Redesigning an antibody against a DUF721 protein

The target is a DUF721 domain-containing protein from Bacteroidota: MSKKYRGGDVQSVGEAIRSLLNSYQLTSRFDEANLIDSWERIVGKPISKRTKKLFIKNKVLFVEFDSPTMRKDFSLYKAQVLEMFKKEFGAGVITEIVPM

The starting binder is an antibody Fv, with heavy-chain and light-chain variable domains: VH: QVQLVQSGAEVKKPGASVKVSCKASGYTSTFFGTNWMRQAPGQGLEWMGWISSDDDKPKYADKFQGRVTFTLDTSISTAYMELSRLRSDDTAVYYCARSFGVFTAALYWGQGTLVTVSS VL: DVVMTQSPLSLPVTLGQPASISCRSSQSLLTARGYDDVHWYLQKPGQSPQLLIYKGSFLQSGVPDRFSGSGSGTDFTLKISRVEAEDVGVYYCMQSLQPPWTFGQGTKLEIK

Predicted starting complex, target first:
């Protein structure tokens, strides 16, 4: 997934095509298992195991935690999580994370 | 804003113990990890270990094993570091710093606590 | 233990000029998650360290974008595109891949 971004002029054209196809595929075929795996890989098990619900809608990643305290703690770090998500999947997959 | 506030400076004699507190202000949280570092005068930073609210067992750097104890009081969002059998080369500024899971290194640092060990 | 080696240890820089600090680890810091567990801190005179760059290349919120981090594996670089007076202090790289977490020796940046 994150390996689609490589440098160079020839690679830049290939990157643009791959990015379009991968963004389209992620929009239409991104499933719950891939989302859960990506989430745990990015945030680690301690945060992932406190996550009740996770889904993407309209390029927004919605995250429900098992307590208001966990939601508040996560809100302090959500910008970092968003940037890591963008690096792995491209800026077009999600533009915001909303803790609920 | 999250701020980490540490207890005040201490002057100790060799052989004594010191306990430094580190309290988060601005909100109460029961889920946090706390790292402890120290910096001797004119020297670099040295990691002493860490403790997390989701793990009962702190990790200590080998150099401090047997002399340092970390504890948490999650009800008041406070971490403690106790260093025993002090010697003059323990003179340093001691820092707490919080991380959030494995995601980031220490993001919030306390102001530091100077511990001076002299006779 | 993972050894972190910084270069240079002293960095006099003319105001407004670029600066570059190198950090090398004794083993790869690239995690299974595809990120390098290396971070950069600035300790200004009389202050606590503050986070500048995390996971090799991510700019911490509130840090000016004249700071950037690059590199992967064992070789990492912190760059300042235009040094300002407020950038004076000691810069540390730090690894958090495995305990004990270890810091580089520090690079003292001064305006000459």
């Amino acid at each position: 997934m994150s390996k689609k971004y490589r440098g160079g002029d020839v690679q830049s054209v290939g990157e643009a095509i791959r990015s379009l196809l991968n963004s389209y595929q992620l929009t239409s075929r991104f499933d719950e298992a891939n989302l859960i795996d990506s989430w745990e890989r990015i945030v680690g098990k301690p945060i992932s195991k406190r996550t009740k619900k996770l889904f993407i809608k309209n390029k927004v990643l919605f995250v429900e935690f098992d307590s208001p305290t966990m939601r508040k703690d996560f809100s302090l770090y959500k910008a970092q999580v968003l940037e890591m998500f963008k690096k792995e999947f491209g800026a077009g997959v999600i533009t915001e994370i909303v803790p609920m | 804003q999250v701020q980490l506030v540490q207890s005040g400076a201490e002057v100790k004699k060799p052989g004594a113990s010191v306990k430094v507190s580190c309290k988060a202000s601005g909100y109460t949280s029961t889920f946090f990890g706390t790292n402890w570092m120290r910096q001797a005068p004119g020297q670099g930073l040295e990691w002493m270990g860490w403790i997390s609210s989701d793990d009962d067992k702190p990790k200590y750097a080998d150099k401090f094993q047997g002399r340092v104890t970390f504890t948490l009081d999650t009800s008041i969002s406070t971490a403690y570091m106790e260093l025993s059998r002090l010697r003059s080369d323990d003179t340093a500024v001691y820092y707490c710093a919080r991380s959030f899971g494995v995601f980031t290194a220490a993001l919030y640092w306390g102001q530091g606590t100077l511990v001076t060990v002299s006779s | 233990d993972v050894v972190m080696t910084q270069s240079p240890l002293s960095l006099p820089v003319t105001l407004g000029q670029p600066a570059s600090i190198s950090c090398r680890s004794s083993q790869s810091l690239l995690t299974a998650r595809g990120y390098d567990d290396v971070h950069w801190y600035l300790q200004k005179p009389g202050q606590s360290p503050q986070l500048l760059i995390y996971k090799g290349s991510f700019l911490q919120s509130g840090v000016p974008d004249r700071f950037s981090g690059s590199g992967s594996g064992t070789d990492f670089t912190l760059k300042i595109s235009r040094v300002e007076a407020e950038d004076v202090g000691v810069y540390y790289c730090m690894q958090s891949l495995q305990p004990p977490w270890t810091f580089g020796q520090g690079t003292k940046l001064e305006i000459k």

The site is almost entirely helical, drawing on target residues from R41 to R50 and from T69 to E88. It offers nonpolar and aromatic side chains, including I42, I47, M70, F74, Y77 and M84, among charged ones such as D73, E83 and K87. Numbering runs sequentially along each chain and follows no antibody convention.

Nothing here is measured experimentally: structures and binding effects alike are computational predictions. Each mutant is made from the best design so far and compared with it.

1. Is the mutant with heavy-chain F100->I and light-chain F58->Y worse at binding than the starting design? Yes, it is predicted to be worse. Heavy-chain F100 originally rests against target I47, D73, F74 and Y77, and light-chain F58 against target E83, M84 and K87. Isoleucine gives up a broad aromatic face, while tyrosine adds a hydroxyl that needs accommodating. Either could hurt, but the mutant cannot be placed reliably on the target.

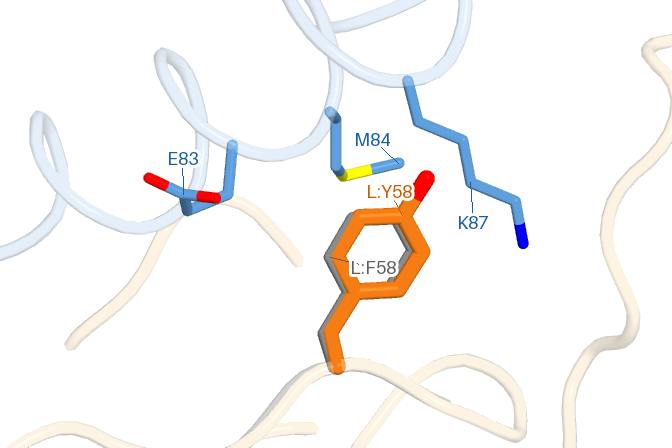
Light-chain F58->Y is laid onto the earlier pose beside target E83, M84 and K87, with the old side chain gray, the new one orange and the target residues blue. Here and below, any dashes link polar atoms that lie close in one sampled model; the text follows the consensus of the predictions, so the two can differ.

2. Does the antibody bind less well after heavy-chain S29->D and light-chain Y35->K? Yes, its predicted binding is weaker. Heavy-chain S29 hydrogen-bonds to target D73, which an aspartate would probably repel. Light-chain Y35 lies against target M84 and hydrogen-bonds to its backbone and to target E88. Lysine might pair with that glutamate but could cover the methionine poorly; the new contacts are uncertain.

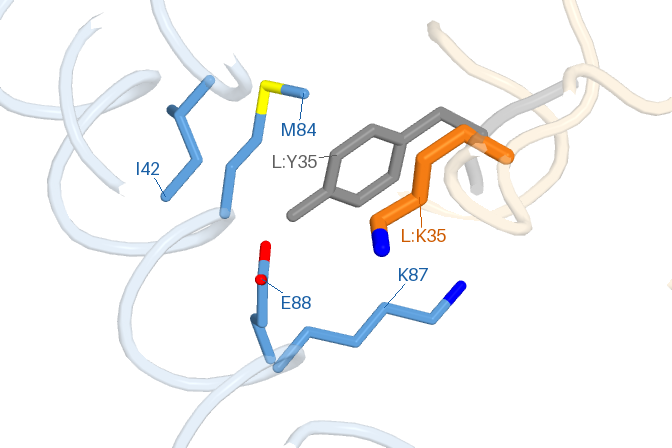
Light-chain Y35->K is laid onto the earlier pose near target I42, M84, K87 and E88.

3. Are heavy-chain L107->V and light-chain Y35->Q together favorable or unfavorable for binding? Unfavorable, by prediction. Valine may be too short to reach target Y77 as the leucine does, and glutamine offers target M84 a polar amide in place of a ring. Without a dependable model of the complex, both explanations remain inferences.

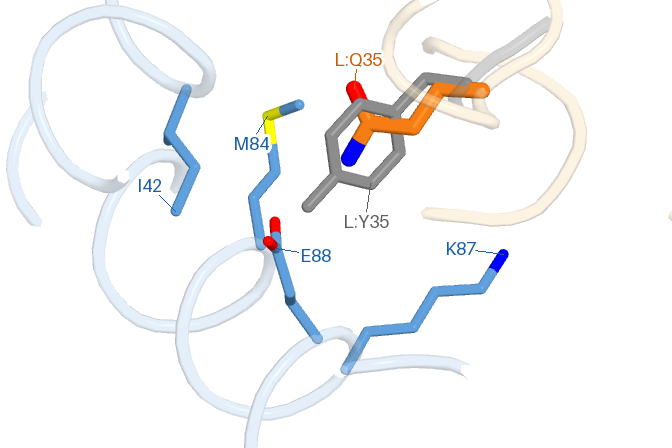
Light-chain Y35->Q is overlaid on the earlier pose with target I42, M84, K87 and E88.

4. How do heavy-chain F31->M and light-chain Y54->A affect affinity? Computed affinity decreases. Heavy-chain F31 touches target M70, and light-chain Y54, a framework residue, leans on target Q80. The mutant's position is unresolved, but exchanging rigid rings for a flexible chain and a methyl group plausibly loosens the fit.

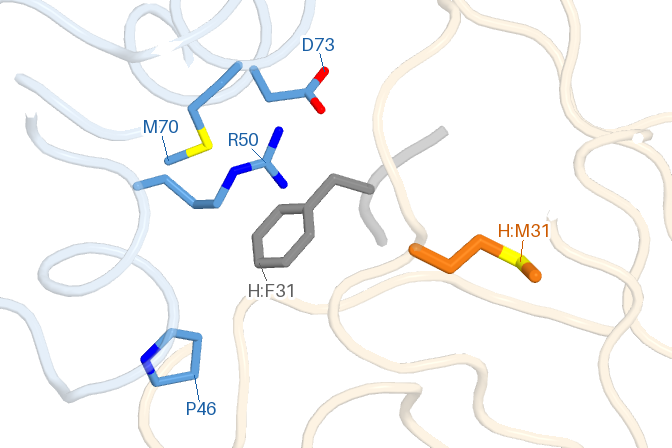
Heavy-chain F31->M is shown with target P46, R50, M70 and D73.

5. What happens to binding with heavy-chain F100->E and light-chain K55->R? It is expected to go down, and no trustworthy arrangement emerges. Glutamate would bring a charge into the largely nonpolar patch around target I47, F74 and Y77, where shedding water is costly. Arginine keeps the lysine's charge beside target M84 and seems milder, although its effect cannot be separated.

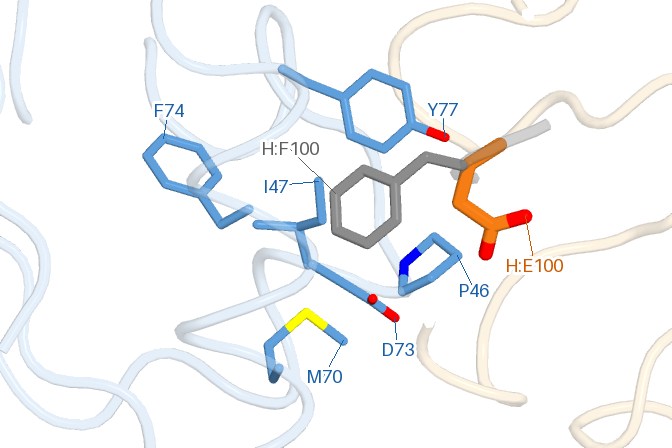
Heavy-chain F100->E is shown among target P46, I47, M70, D73, F74 and Y77.

6. Are heavy-chain Y108->V and light-chain Y54->N an upgrade over the best design so far? No, they are a predicted downgrade, so the starting design stays. The heavy-chain tyrosine meets target Y77 and the light-chain tyrosine meets target Q80. Smaller replacements may leave gaps there, though the modelled complex is too uncertain to show this.

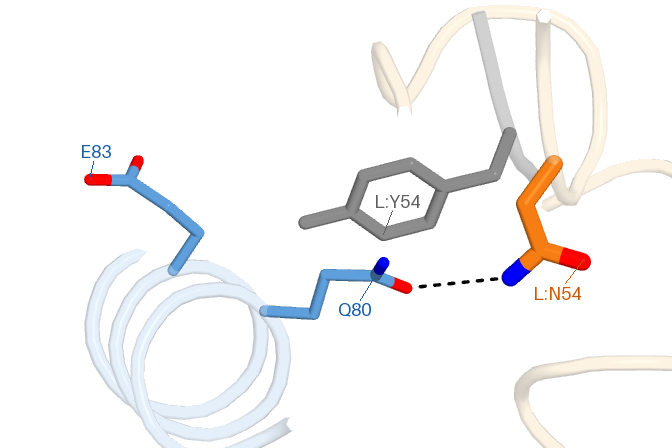
Light-chain Y54->N is shown beside target Q80 and E83.

7. Is the mutant with heavy-chain F103->L and light-chain A32->S worse at binding? No, it is predicted to be better, and both replacements carry forward. The phenylalanine contacts target I42, Q80, V81 and M84; leucine keeps I42 and M84. Neither residue at light-chain position 32 steadily touches the target, and light-chain Y35 loses its hydrogen bond to the target M84 backbone. These contacts do not explain the gain, though a smaller nonpolar side chain may settle more easily between the helices.

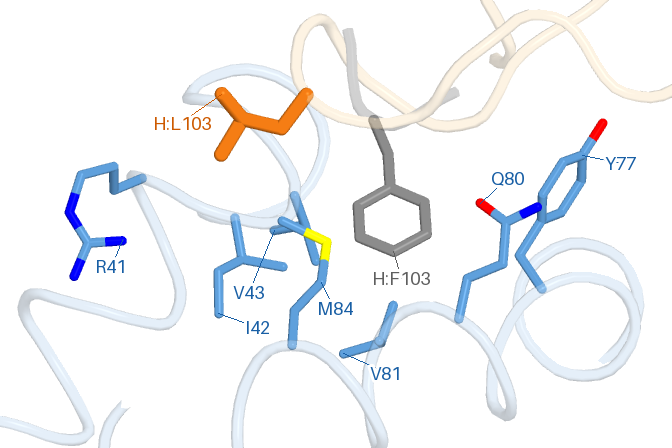
Heavy-chain F103->L is shown among target residues including I42, Y77, Q80, V81 and M84.

8. Does the antibody bind less well after heavy-chain S29->G and L107->G? Yes, modelled binding worsens, with no reliable placement. Glycine removes both the hydroxyl that bonds to target D73 and the nonpolar side chain that meets target Y77. It also makes loops more flexible, which may raise the cost of ordering them on binding.

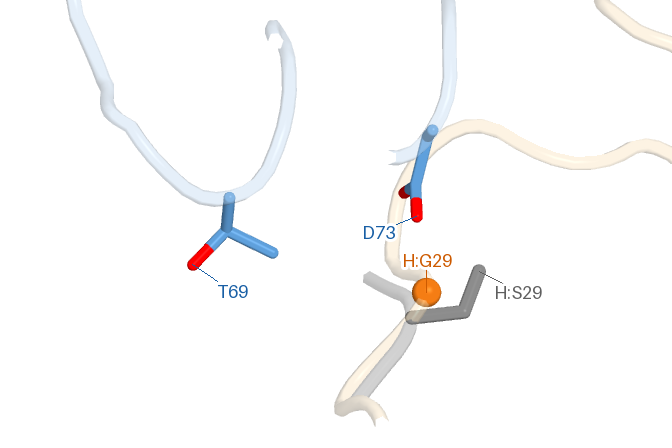
Heavy-chain S29->G is shown near target T69 and D73.

9. Are heavy-chain V102->D and light-chain F58->L favorable or unfavorable for binding? The prediction is favorable, and both are kept. The valine only grazes target V43, and aspartate makes no lasting contact, so its charge may stay comfortably in water. Leucine preserves the ring's contacts with target E83, M84 and K87. Elsewhere, heavy-chain L103 reaches target I47, the heavy-chain A105 backbone hydrogen-bonds to target Q80, and light-chain R33 meets target I42. The benefit may come from this closer seating of neighbors.

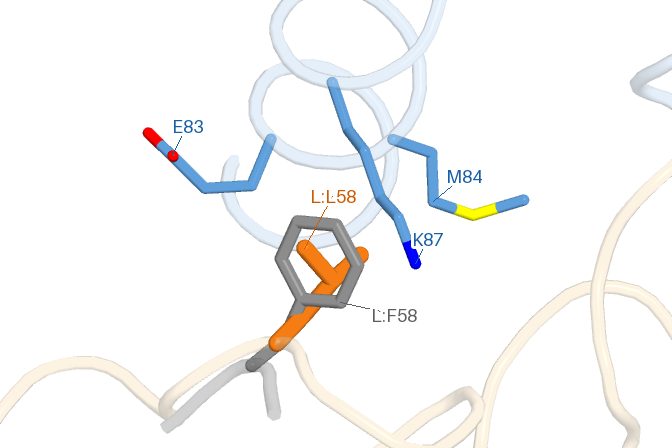
Light-chain F58->L is shown against target E83, M84 and K87.

10. What do heavy-chain T104->W and light-chain L58->W do to affinity? Predicted affinity falls sharply. The threonine already sits against target Y77 and Q80, and the leucine against target E83, M84 and K87. Bulky tryptophans probably crowd these occupied spaces, although there is no credible bound structure to confirm it.

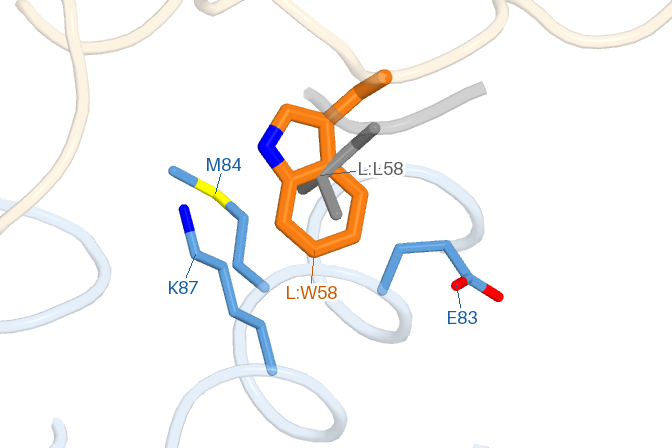
Light-chain L58->W is shown with target E83, M84 and K87.

11. What happens to binding with light-chain Y35->L and K55->Y? It is expected to rise greatly, and this mutant becomes the best design so far. Leucine gives up the hydrogen bond to the target M84 backbone, which Y35 has by now regained, but touches target M84 and K87. The new tyrosine meets target M84 as the lysine did, so together the replacements may give that methionine more hydrophobic surroundings. Heavy-chain Y27 gains a hydrogen bond to target D73, and heavy-chain D102 settles against target G44 and P46, while some heavy-chain contacts with target V43, I47 and Y77 disappear.

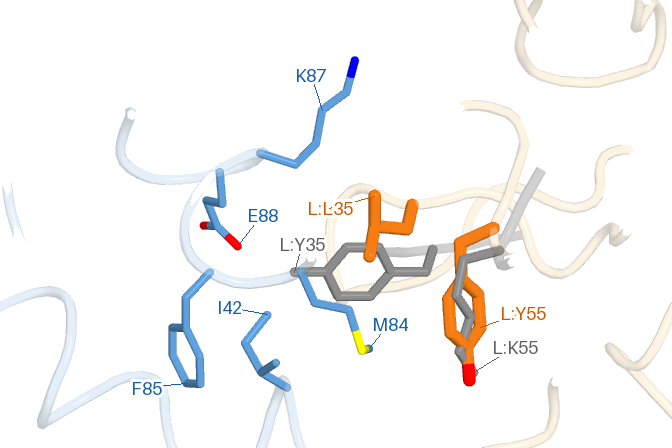
Light-chain Y35->L and K55->Y are shown with target I42, M84, F85, K87 and E88.

12. Are heavy-chain S53->A and L103->Q an upgrade for binding? No, they are a large predicted downgrade. Heavy-chain position 53 has no steady target contact either way. Glutamine trades the leucine's contacts with target I47, Y77 and M84 for a hydrogen bond to the target I42 backbone, probably poor compensation for the lost nonpolar burial. Among other rearrangements, heavy-chain Y27 loses its bond to target D73.

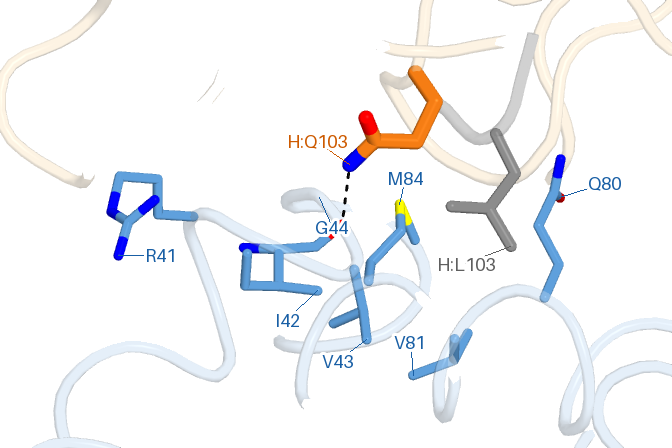
Heavy-chain L103->Q is shown near target residues including I42, V43, Q80, V81 and M84.

13. Is the mutant with heavy-chain F31->V and D56->R worse at binding than the best design so far? Yes, it is computed to be far worse. Heavy-chain F31 now lies against target R50, M70 and D73, with a backbone hydrogen bond to D73. Valine keeps R50 and M70 and adds target P46, but lets go of D73, a plausible cause of the decline. Heavy-chain position 56 makes no steady contact before or after, though its charge reversal could matter. A new salt bridge between heavy-chain D54 and target K49 does not rescue the mutant.

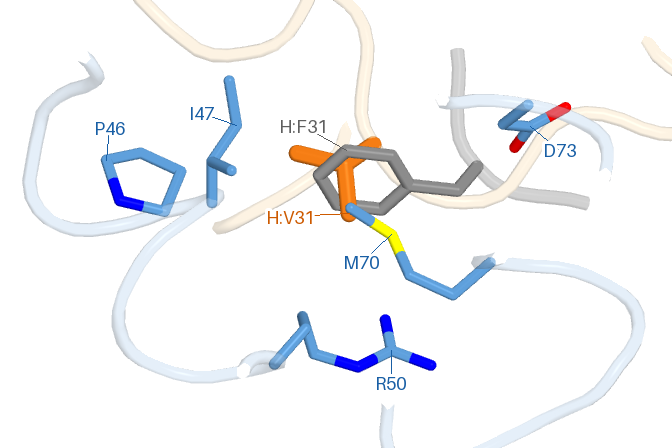
Heavy-chain F31->V is shown with target P46, I47, R50, M70 and D73.

14. Does the antibody bind less well after heavy-chain F31->V and light-chain Y55->K? Yes, predicted binding is much weaker. Here valine merely brushes target D73, while the restored lysine still touches target M84. Heavy-chain Y27 loses its bond to target D73 and heavy-chain D102 leaves target G44 and P46, despite gains elsewhere at target V43 and Y77. A second decline with this valine suggests that the ring matters, although neither mutant tests it alone.

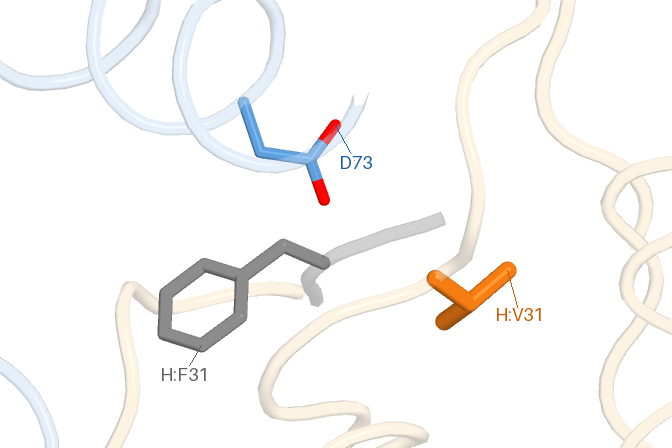
Heavy-chain F31->V is shown beside target D73, with the old binder laid onto the new pose.

15. Are heavy-chain F100->Y and light-chain T31->F favorable or unfavorable for binding? Strongly unfavorable, in the prediction. Tyrosine retains target I47, D73, F74 and Y77 but loses M70. The new phenylalanine reaches target R41 and I42, where threonine has no steady contact. The binder shifts: light-chain S32 swaps its hydrogen bond with target R41 for one with target E88, and light-chain R33 releases target I42. Either the added hydroxyl or the added ring could be displacing it.

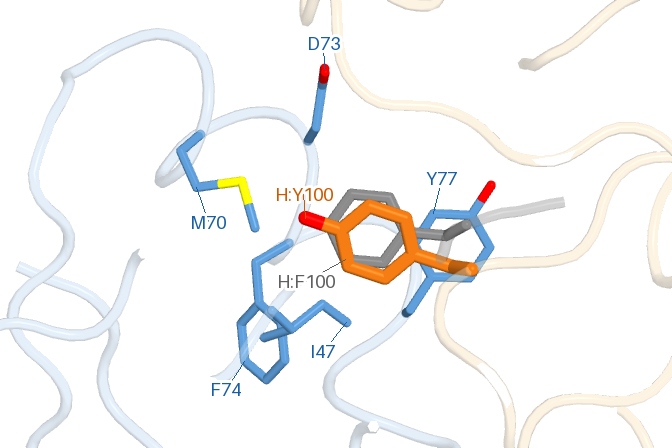
Heavy-chain F100->Y is shown among target I47, M70, D73, F74 and Y77.

16. How do heavy-chain L103->H and light-chain P99->S affect affinity? Modelled affinity drops steeply. Histidine holds none of the leucine's contacts with target I47, Y77 and M84, and light-chain position 99 has no stable target contact in either form. The binder moves, and heavy-chain Y27 exchanges its hold on target D73 and L76 for contact with K72. A polar side chain again seems ill suited to heavy-chain position 103, though losing proline could also reshape the light-chain loop.

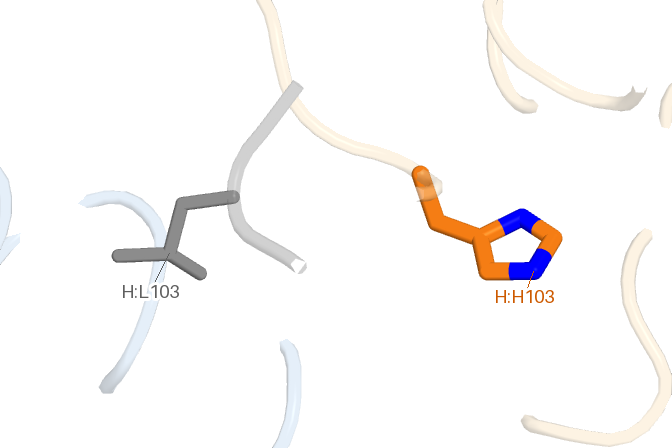
Heavy-chain L103->H is shown with the old binder laid onto the new pose and no target residue near enough to draw.

The best design overall is mutant 11, carrying heavy-chain V102->D and F103->L with light-chain A32->S, Y35->L, K55->Y and F58->L. It is predicted to bind far better than the start, and its interface is modelled with confidence.

Its sequence is: VH: QVQLVQSGAEVKKPGASVKVSCKASGYTSTFFGTNWMRQAPGQGLEWMGWISSDDDKPKYADKFQGRVTFTLDTSISTAYMELSRLRSDDTAVYYCARSFGDLTAALYWGQGTLVTVSS VL: DVVMTQSPLSLPVTLGQPASISCRSSQSLLTSRGLDDVHWYLQKPGQSPQLLIYYGSLLQSGVPDRFSGSGSGTDFTLKISRVEAEDVGVYYCMQSLQPPWTFGQGTKLEIK

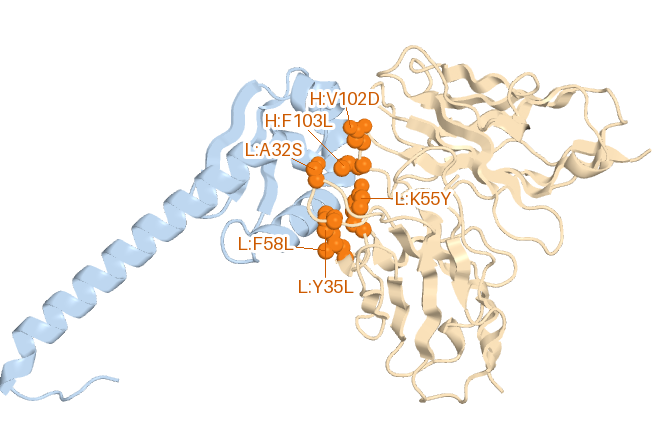
The final complex is shown with the target pale blue, the binder pale orange and the side chains that differ from the start as orange spheres.

What does this target want from a binder? Because the replacements come in pairs, preferences at single positions are inferences. On the heavy chain, the predictions favor phenylalanine at 31 and 100, covering the region around target M70 and D73, and leucine at 103 against target I47, Y77 and M84. They also favor retaining heavy-chain Y27 and S29 as hydrogen-bond partners for target D73, and heavy-chain L107 and Y108 against target Y77 and L76. Aspartate is accommodated at heavy-chain 102.

On the light chain, the predictions favor uncharged, largely hydrophobic cover for target M84: leucine at 35 and 58 and tyrosine at 55. Light-chain Y54 stays against target Q80, while light-chain S32 and R33 hold target R41 and I42.

The predictions argue against polar replacements at heavy-chain 100 and 103 or light-chain 35, extra bulk at heavy-chain 104 or light-chain 58, aspartate or glycine at heavy-chain 29, and smaller side chains at heavy-chain 31, 107 and 108 or light-chain 54. Overall, they favor nonpolar side chains sized to fit each patch, with the hydrogen bonds to target D73 preserved.